Designing a minibinder against cytidine deaminase

The target is cytidine deaminase from Reduviidae, possibly a single domain of it.

Target sequence: MNNEFSFIAYNEVDKDIQHLVNESVRMMEFAYCPYSKLKVGAVIETTNGQQYTGCNVENAAYGPTICAERTAIVKAVSCGNQQLSKVAVSAEVESPHVVSPCGICRQVINEFCPKGGDVAVYLTTPKLDKVLVTSIKQLLPYGFPQ

Starting binder sequence: GKFNFREEGIFLAVARELLSQVEIQKRLGFSEEDLRKYIDQILRYVVVQPAAFLDFDAQEVLDSITEEDTEAITDYVLENL

Backbone model:
Amino acid sequence: MNNEFSFIAYNEVDKDIQHLVNESVRMMEFAYCPYSKLKVGAVIETTNGQQYTGCNVENAAYGPTICAERTAIVKAVSCGNQQLSKVAVSAEVESPHVVSPCGICRQVINEFCPKGGDVAVYLTTPKLDKVLVTSIKQLLPYGFPQ
Amino acid sequence: GKFNFREEGIFLAVARELLSQVEIQKRLGFSEEDLRKYIDQILRYVVVQPAAFLDFDAQEVLDSITEEDTEAITDYVLENL
């Protein structure tokens, strides 16, 4: 059976991906998460090579909480870049466990997936020992057809 | 009044999101013991996400969760993987 979810050692991923992952970890410093206390950082890269960062921003009231991935994506879209190539997410859980995009964030990433393409997804922790390499199509296999 | 995690619809919303996270960990080969520890690490984060869809105070929801509630949702998630 094809296992879409496997770890690659951090030092074995491409340097471009190491940079993306490092930036997702750095973004955890800015998280506003007084309720969950779980820091999450994210970086997206658009198909034109531009990168946008985000961190989770929580709220006590319903509706306003925004995940790190969506924070990064709305920055990209508001700068005119609507096609995603890569997403890196880092969360403060015990390695080698990782946190993946939640169901809402999976749908939002998929909305901006290039037609006929995919969005690479890289998941890690601040230990930077292993990176889970997957994609939005693997995370949402029965998503809406493009 | 006293907020009841199990009777407010929040239990199922949280369980659904937990399932999506835990399934990845199971496919990575983690044991049931490890999955229980993982759920403990992410439960508060997941609770905050569903609270954003409900007209409730996130801290009030978090404060209402008992050890029995945590065990119940963990068992539910693991039974439905």
């Amino acid at each position: 059976m094809n296992n879409e979810f496997s770890f690659i050692a951090y030092n074995e991923v491409d340097k471009d991906i190491q940079h993306l992952v490092n930036e997702s970890v750095r973004m955890m410093e800015f998280a506003y998460c007084p309720y969950s206390k779980l820091k999450v950082g994210a970086v997206i890269e658009t198909t034109n090579g531009q990168q946008y960062t985000g961190c989770n921003v929580e709220n006590a009231a319903y509706g306003p909480t925004i995940c790190a991935e969506r924070t990064a994506i709305v920055k990209a879209v508001s700068c005119g870049n609507q096609q995603l190539s890569k997403v890196a997410v880092s969360a403060e859980v015990e390695s080698p466990h990782v946190v993946s995009p939640c169901g809402i964030c999976r749908q939002v990433i998929n909305e901006f997936c290039p037609k006929g393409g995919d969005v690479a997804v890289y998941l890690t922790t601040p230990k930077l020992d292993k990176v889970l390499v997957t994609s939005i199509k693997q995370l949402l296999p029965y998503g809406f057809p493009q | 009044g006293k907020f009841n995690f199990r009777e407010e619809g929040i239990f199922l919303a949280v369980a659904r999101e937990l399932l999506s996270q835990v399934e990845i960990q199971k496919r990575l080969g983690f044991s049931e013991e490890d999955l229980r520890k993982y759920i403990d690490q992410i439960l508060r984060y997941v609770v905050v996400q569903p609270a954003a869809f409900l007209d409730f105070d996130a801290q009030e929801v978090l404060d209402s969760i008992t050890e029995e509630d945590t065990e119940a949702i963990t068992d539910y998630v693991l039974e439905n993987l």

All structures and effects on binding are a prediction model's presumably reasonable guesses, not measurements.

1. The first mutant changes the binder's I to Q at position 24, R to E at 27 and D to S at 34. I24 and R27 rest on target F5, R27 also bonds to target N3 and E4, and D34 grazes target H97. The set is predicted to be neutral, so the starting design remains the reference. Q24 adds a hydrogen bond to target S100, perhaps offsetting the loss of R27's contacts, including its salt bridge.

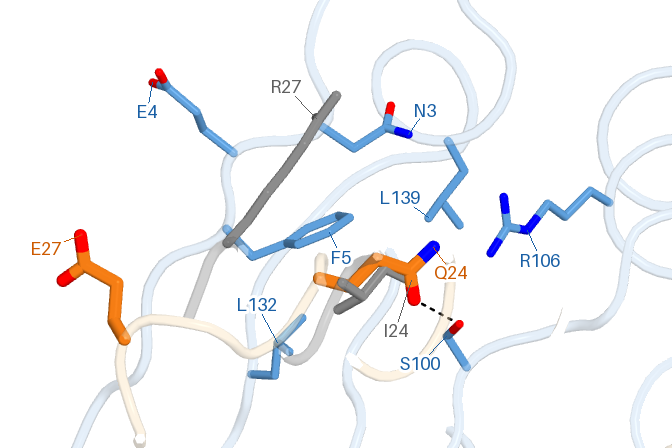
I to Q at 24 and R to E at 27, old side chains gray and new orange, with target residues including E4, F5 and S100 in blue. In every panel, a dashed line is a polar contact in that particular model; the text counts only contacts that most of the models share.

2. Next come L to V at position 28, A to V at 51 and D to N at 57. Only L28 is well engaged, against target F5, F7 and L132. Predicted binding is about the same, and the reference stays. The shorter valine loses L132 but keeps both phenylalanines, which may suffice.

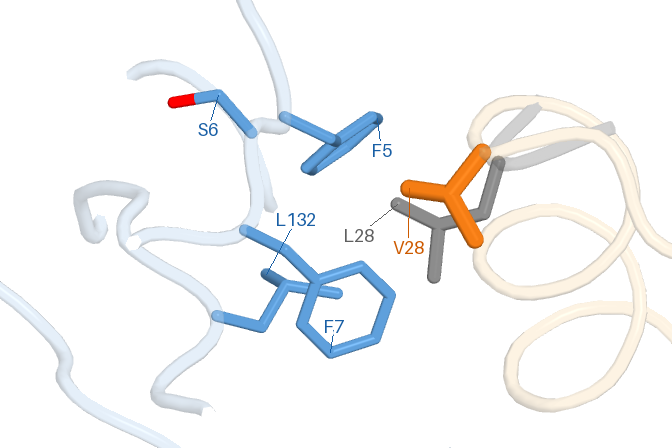
L to V at 28, beside target F5, F7 and L132.

3. L to V at position 28 now joins Y to N at 45 and A to N at 52. Y45, on helix 2, lies against target S36, L38 and V40. The result is predicted to be neutral and is not kept. This verdict is doubtful, because the mutant cannot be placed reliably on the target.

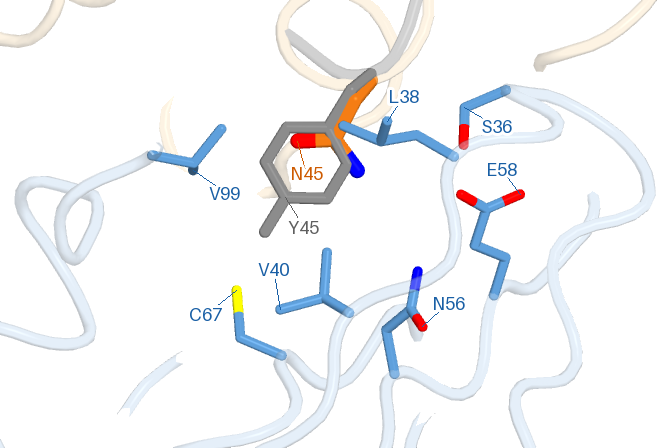
Y to N at 45, with target S36, L38 and V40.

4. This mutant takes R to W at position 27, D to Y at 34 and Y to Q at 45, altering contacts around target F5, H97 and L38, respectively. It is predicted to bind worse and is dropped. Its placement is also uncertain, so no particular contact can be blamed.

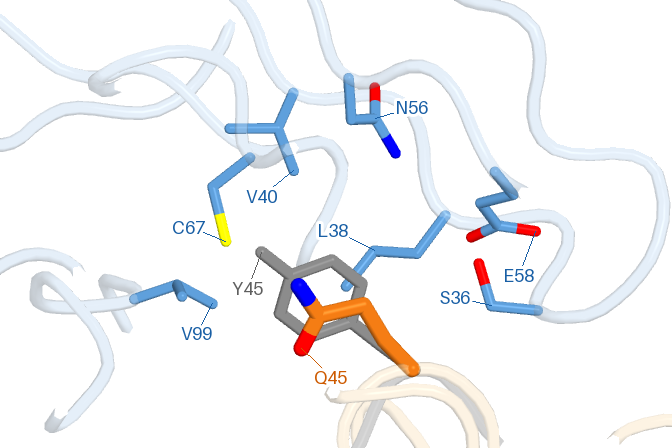
Y to Q at 45, with target S36, L38 and V40.

5. The replacements are D to E at position 34, P to S at 50 and D to K at 57. The aspartates brush target H97 and A60, while P50, in the loop after helix 2, has no steady partner. Predicted to bind better, this becomes the reference. The contacts hardly explain why: K57 merely adds a light touch on target Y62.

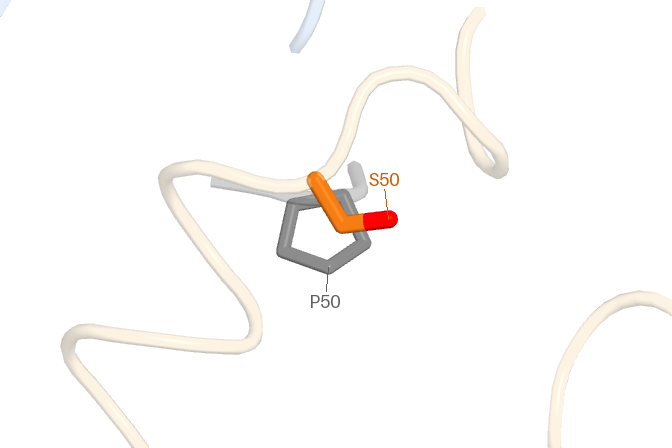
P to S at 50, with no target residue near enough to draw.

6. Here the binder changes Y to F at position 45, V to M at 48 and S to Y at 50. Y45 and V48 share target S36, and V48 also meets target Y35, E58 and T65. The combination is predicted to be deleterious and is discarded. Both positions lose S36, and M48 loses T65, suggesting that methionine fits less snugly than compact valine.

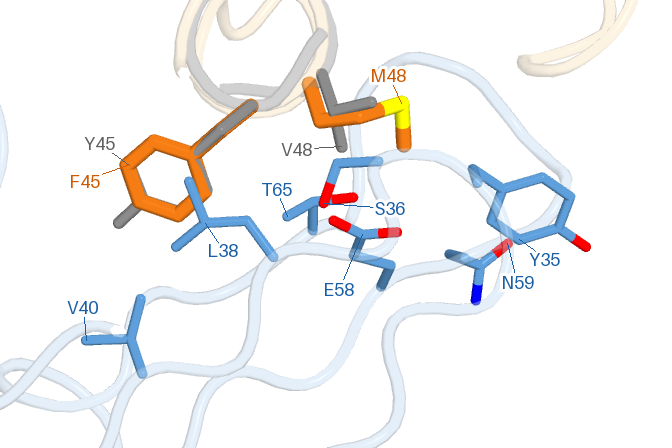
V to M at 48 and Y to F at 45, near target Y35, S36, L38 and T65.

7. Q to N at position 49 accompanies A to Y at 52. Q49 skims target T65, C67, R70 and C102, and A52 has no lasting contact. The pair is predicted to be neutral, leaving the reference in place. Binder L54 and F56 gain backbone hydrogen bonds with target Y62, possibly balanced by lost packing on target Y35 and S36.

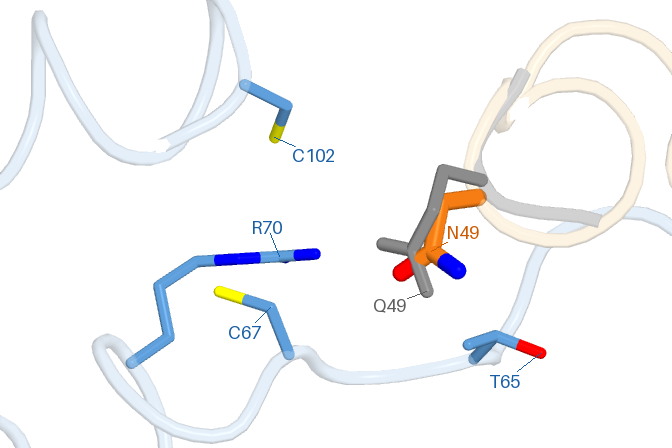
Q to N at 49, among target T65, C67, R70 and C102.

8. Two loop replacements follow, A to V at position 52 and F to E at 56. F56 only grazes target A61 and Y62. The mutant is predicted to bind better and is carried forward. V52 now brushes target Y62, and binder E17 packs against target C102. Glutamate may suit a lightly engaged site better than an oily ring, although neither replacement is tested alone.

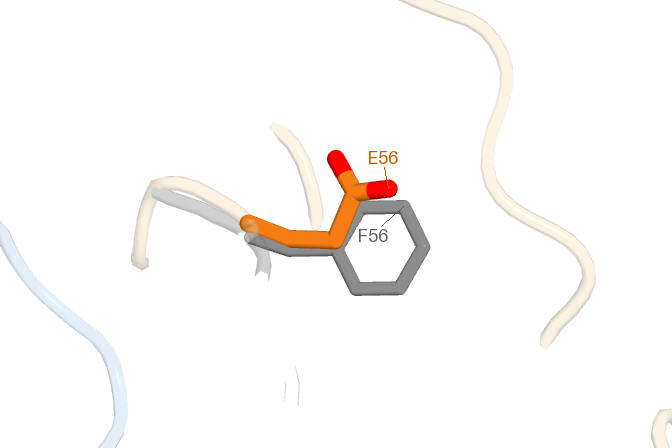
F to E at 56, with no target residue close enough to show.

9. This mutant has L to E at position 28, Y to K at 38 and Q to K at 49. L28 occupies the hydrophobic patch around target F5, Y38 holds target H97 and the V98 backbone, and Q49 makes only glancing contacts. Binding is predicted to be worse, so the reference stands. K38 keeps the tyrosine's partners, but E28 loses target L132 and binder Q25 loses target H97. Since valine at 28 gives up L132 harmlessly, charge in that patch is a likelier cost.

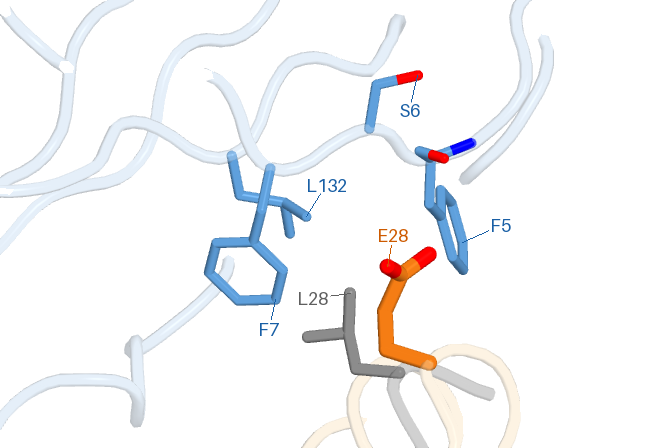
L to E at 28, beside target F5, F7 and L132.

10. Next are R to S at position 27, Q to N at 49 and N to R at 80. Only R27 has a firm contact, with target F5. The set is predicted to be beneficial and becomes the reference. S27 hydrogen bonds to the backbone of target N3 and F5, while binder S50 and the E56 backbone bond to target Y62. These polar links may account for the gain.

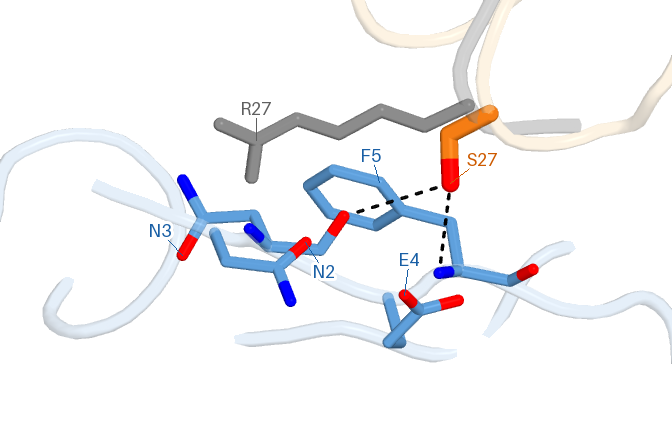
R to S at 27, alongside target N3, E4 and F5.

11. Q to V at position 21 is paired with Y to L at 38. Q21 hydrogen bonds to the side chain and backbone of target S100, and Y38 to the backbone of target V98. The mutant is predicted to bind far worse and is rejected. Neither new side chain can hydrogen bond, and binder Q25 again loses target H97. This stretch of the target probably needs polar partners.

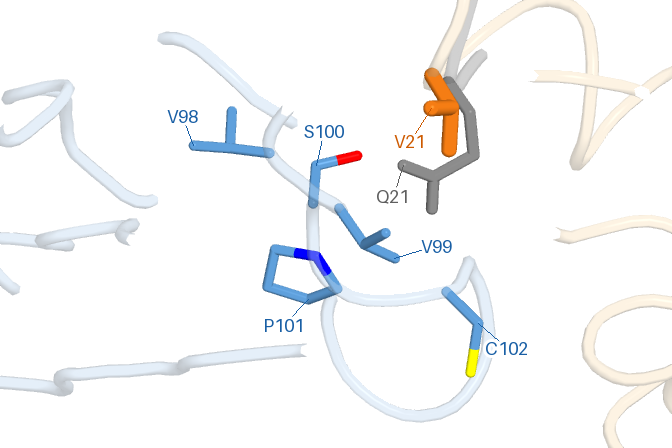
Q to V at 21, facing target V98 through C102.

12. The binder now changes I to V at position 10, A to G at 51 and T to H at 74. I10 grazes target Y62, A51 rests on target I104, and T74 has no steady contact. Better binding is predicted, and all three are kept. V10 settles against target Y62 while G51 largely releases I104. Glycine may let the loop adjust, but its contribution is not isolated.

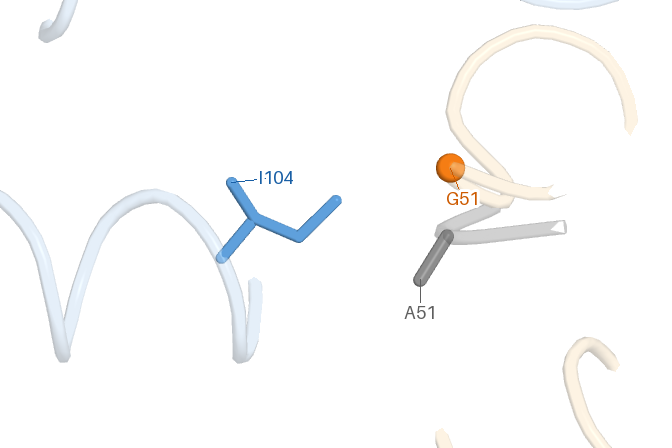
A to G at 51, next to target I104.

13. The loop receives S to V at position 50, V to A at 52 and K to H at 57. S50 hydrogen bonds to target Y62, V52 leans on it and K57 brushes it. These replacements are predicted to be strongly deleterious and are dropped. A52 gains a backbone bond to that tyrosine, but V50 lacks serine's hydroxyl, a plausible source of the loss.

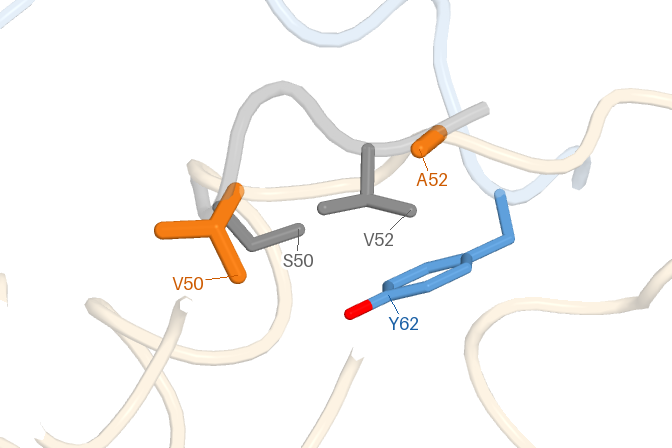
V to A at 52 and S to V at 50, around target Y62.

14. This mutant combines S to H at position 27, R to V at 44 and Q to Y at 59. R44 hydrogen bonds to the backbone of target Y35, whereas S27 and Q59 now touch the target only lightly. It is predicted to bind far worse, and the reference holds. V44 still meets target S36 but cannot make arginine's bond, and binder S50 loses its bond to target Y62. Added packing on Y62 apparently does not compensate.

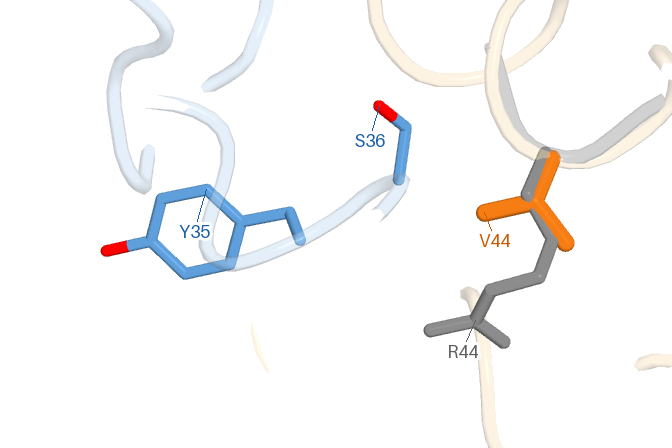
R to V at 44, with target Y35 and S36.

15. The replacements are V to T at position 48, V to T at 52 and L to F at 62. Binder V48 and L62 both lie against target Y35, and V52 against target Y62. Predicted binding is worse, so none is kept. T48 loses target Y35, S36 and T65, and although it and F62 reach target Y62, hydrogen bonds to that tyrosine disappear. Threonine resembles valine in shape, so its polarity may be responsible.

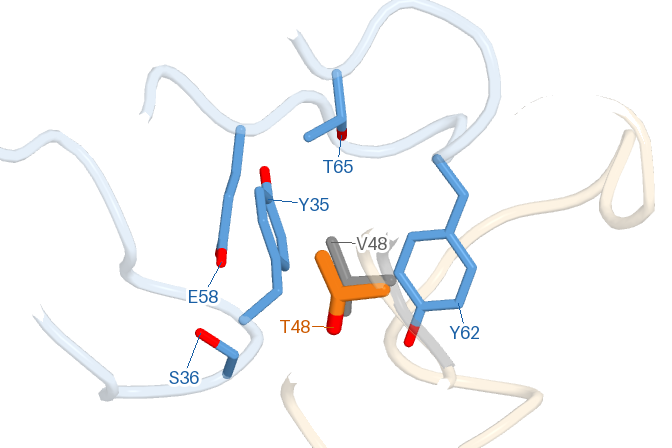
V to T at 48, among target Y35, S36, E58, Y62 and T65.

16. V to I at position 10 comes with E to T at 23 and Y to F at 45. V10 contacts target Y62, E23 has no steady partner, and Y45 covers target S36, L38 and V40. The mutant is predicted to be neutral, and the reference is unchanged. I10 and F45 preserve that packing, suggesting that neither valine at 10 nor the hydroxyl at 45 is essential.

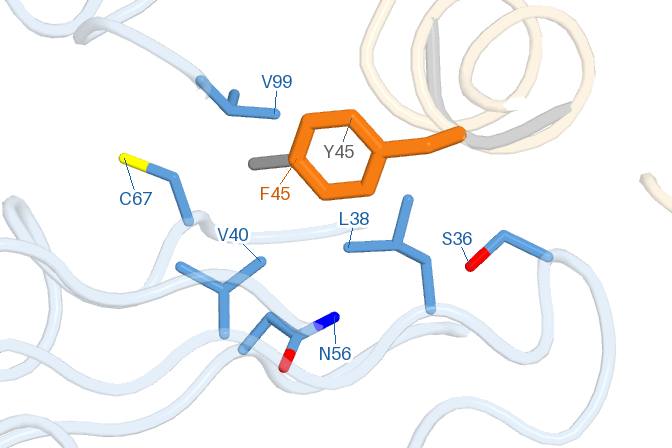
Y to F at 45, against target S36, L38 and V40.

The best design is mutant 12, which also carries the replacements from mutants 5, 8 and 10. It is predicted to bind far better than the start, with a confidently modelled interface.

Final binder sequence: GKFNFREEGVFLAVARELLSQVEIQKSLGFSEEELRKYIDQILRYVVVNSGVFLDEKAQEVLDSITEEDTEAIHDYVLERL

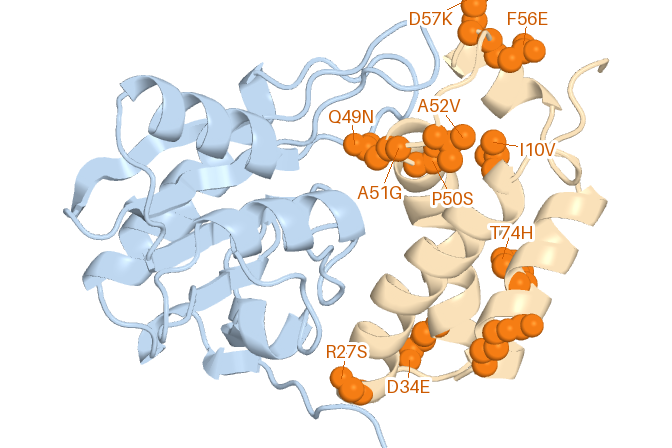
The final complex, target pale blue and binder pale orange, with side chains that differ from the start as orange spheres.

The predictions favor a binder that offers hydrogen bonds to the target's backbone: Q21 to target S100, Q25 and Y38 to target V98, and R44 to target Y35. They also favor hydrophobic packing, with an aliphatic residue at binder position 28 against target F5 and F7, an aromatic ring at 45 over target L38 and V40, and compact valine at 48. Around target Y62, the preferred binder loop supplies a serine hydroxyl at 50 and backbone bonds from 54 and 56.

Because replacements come in groups, these individual preferences are inferences. The predictions argue against aliphatic side chains at binder positions 21, 38, 44 and 50, charge at 28, and a longer or polar residue at 48. Extra packing on target Y62 appears to be a poor trade for the hydrogen bonds around it.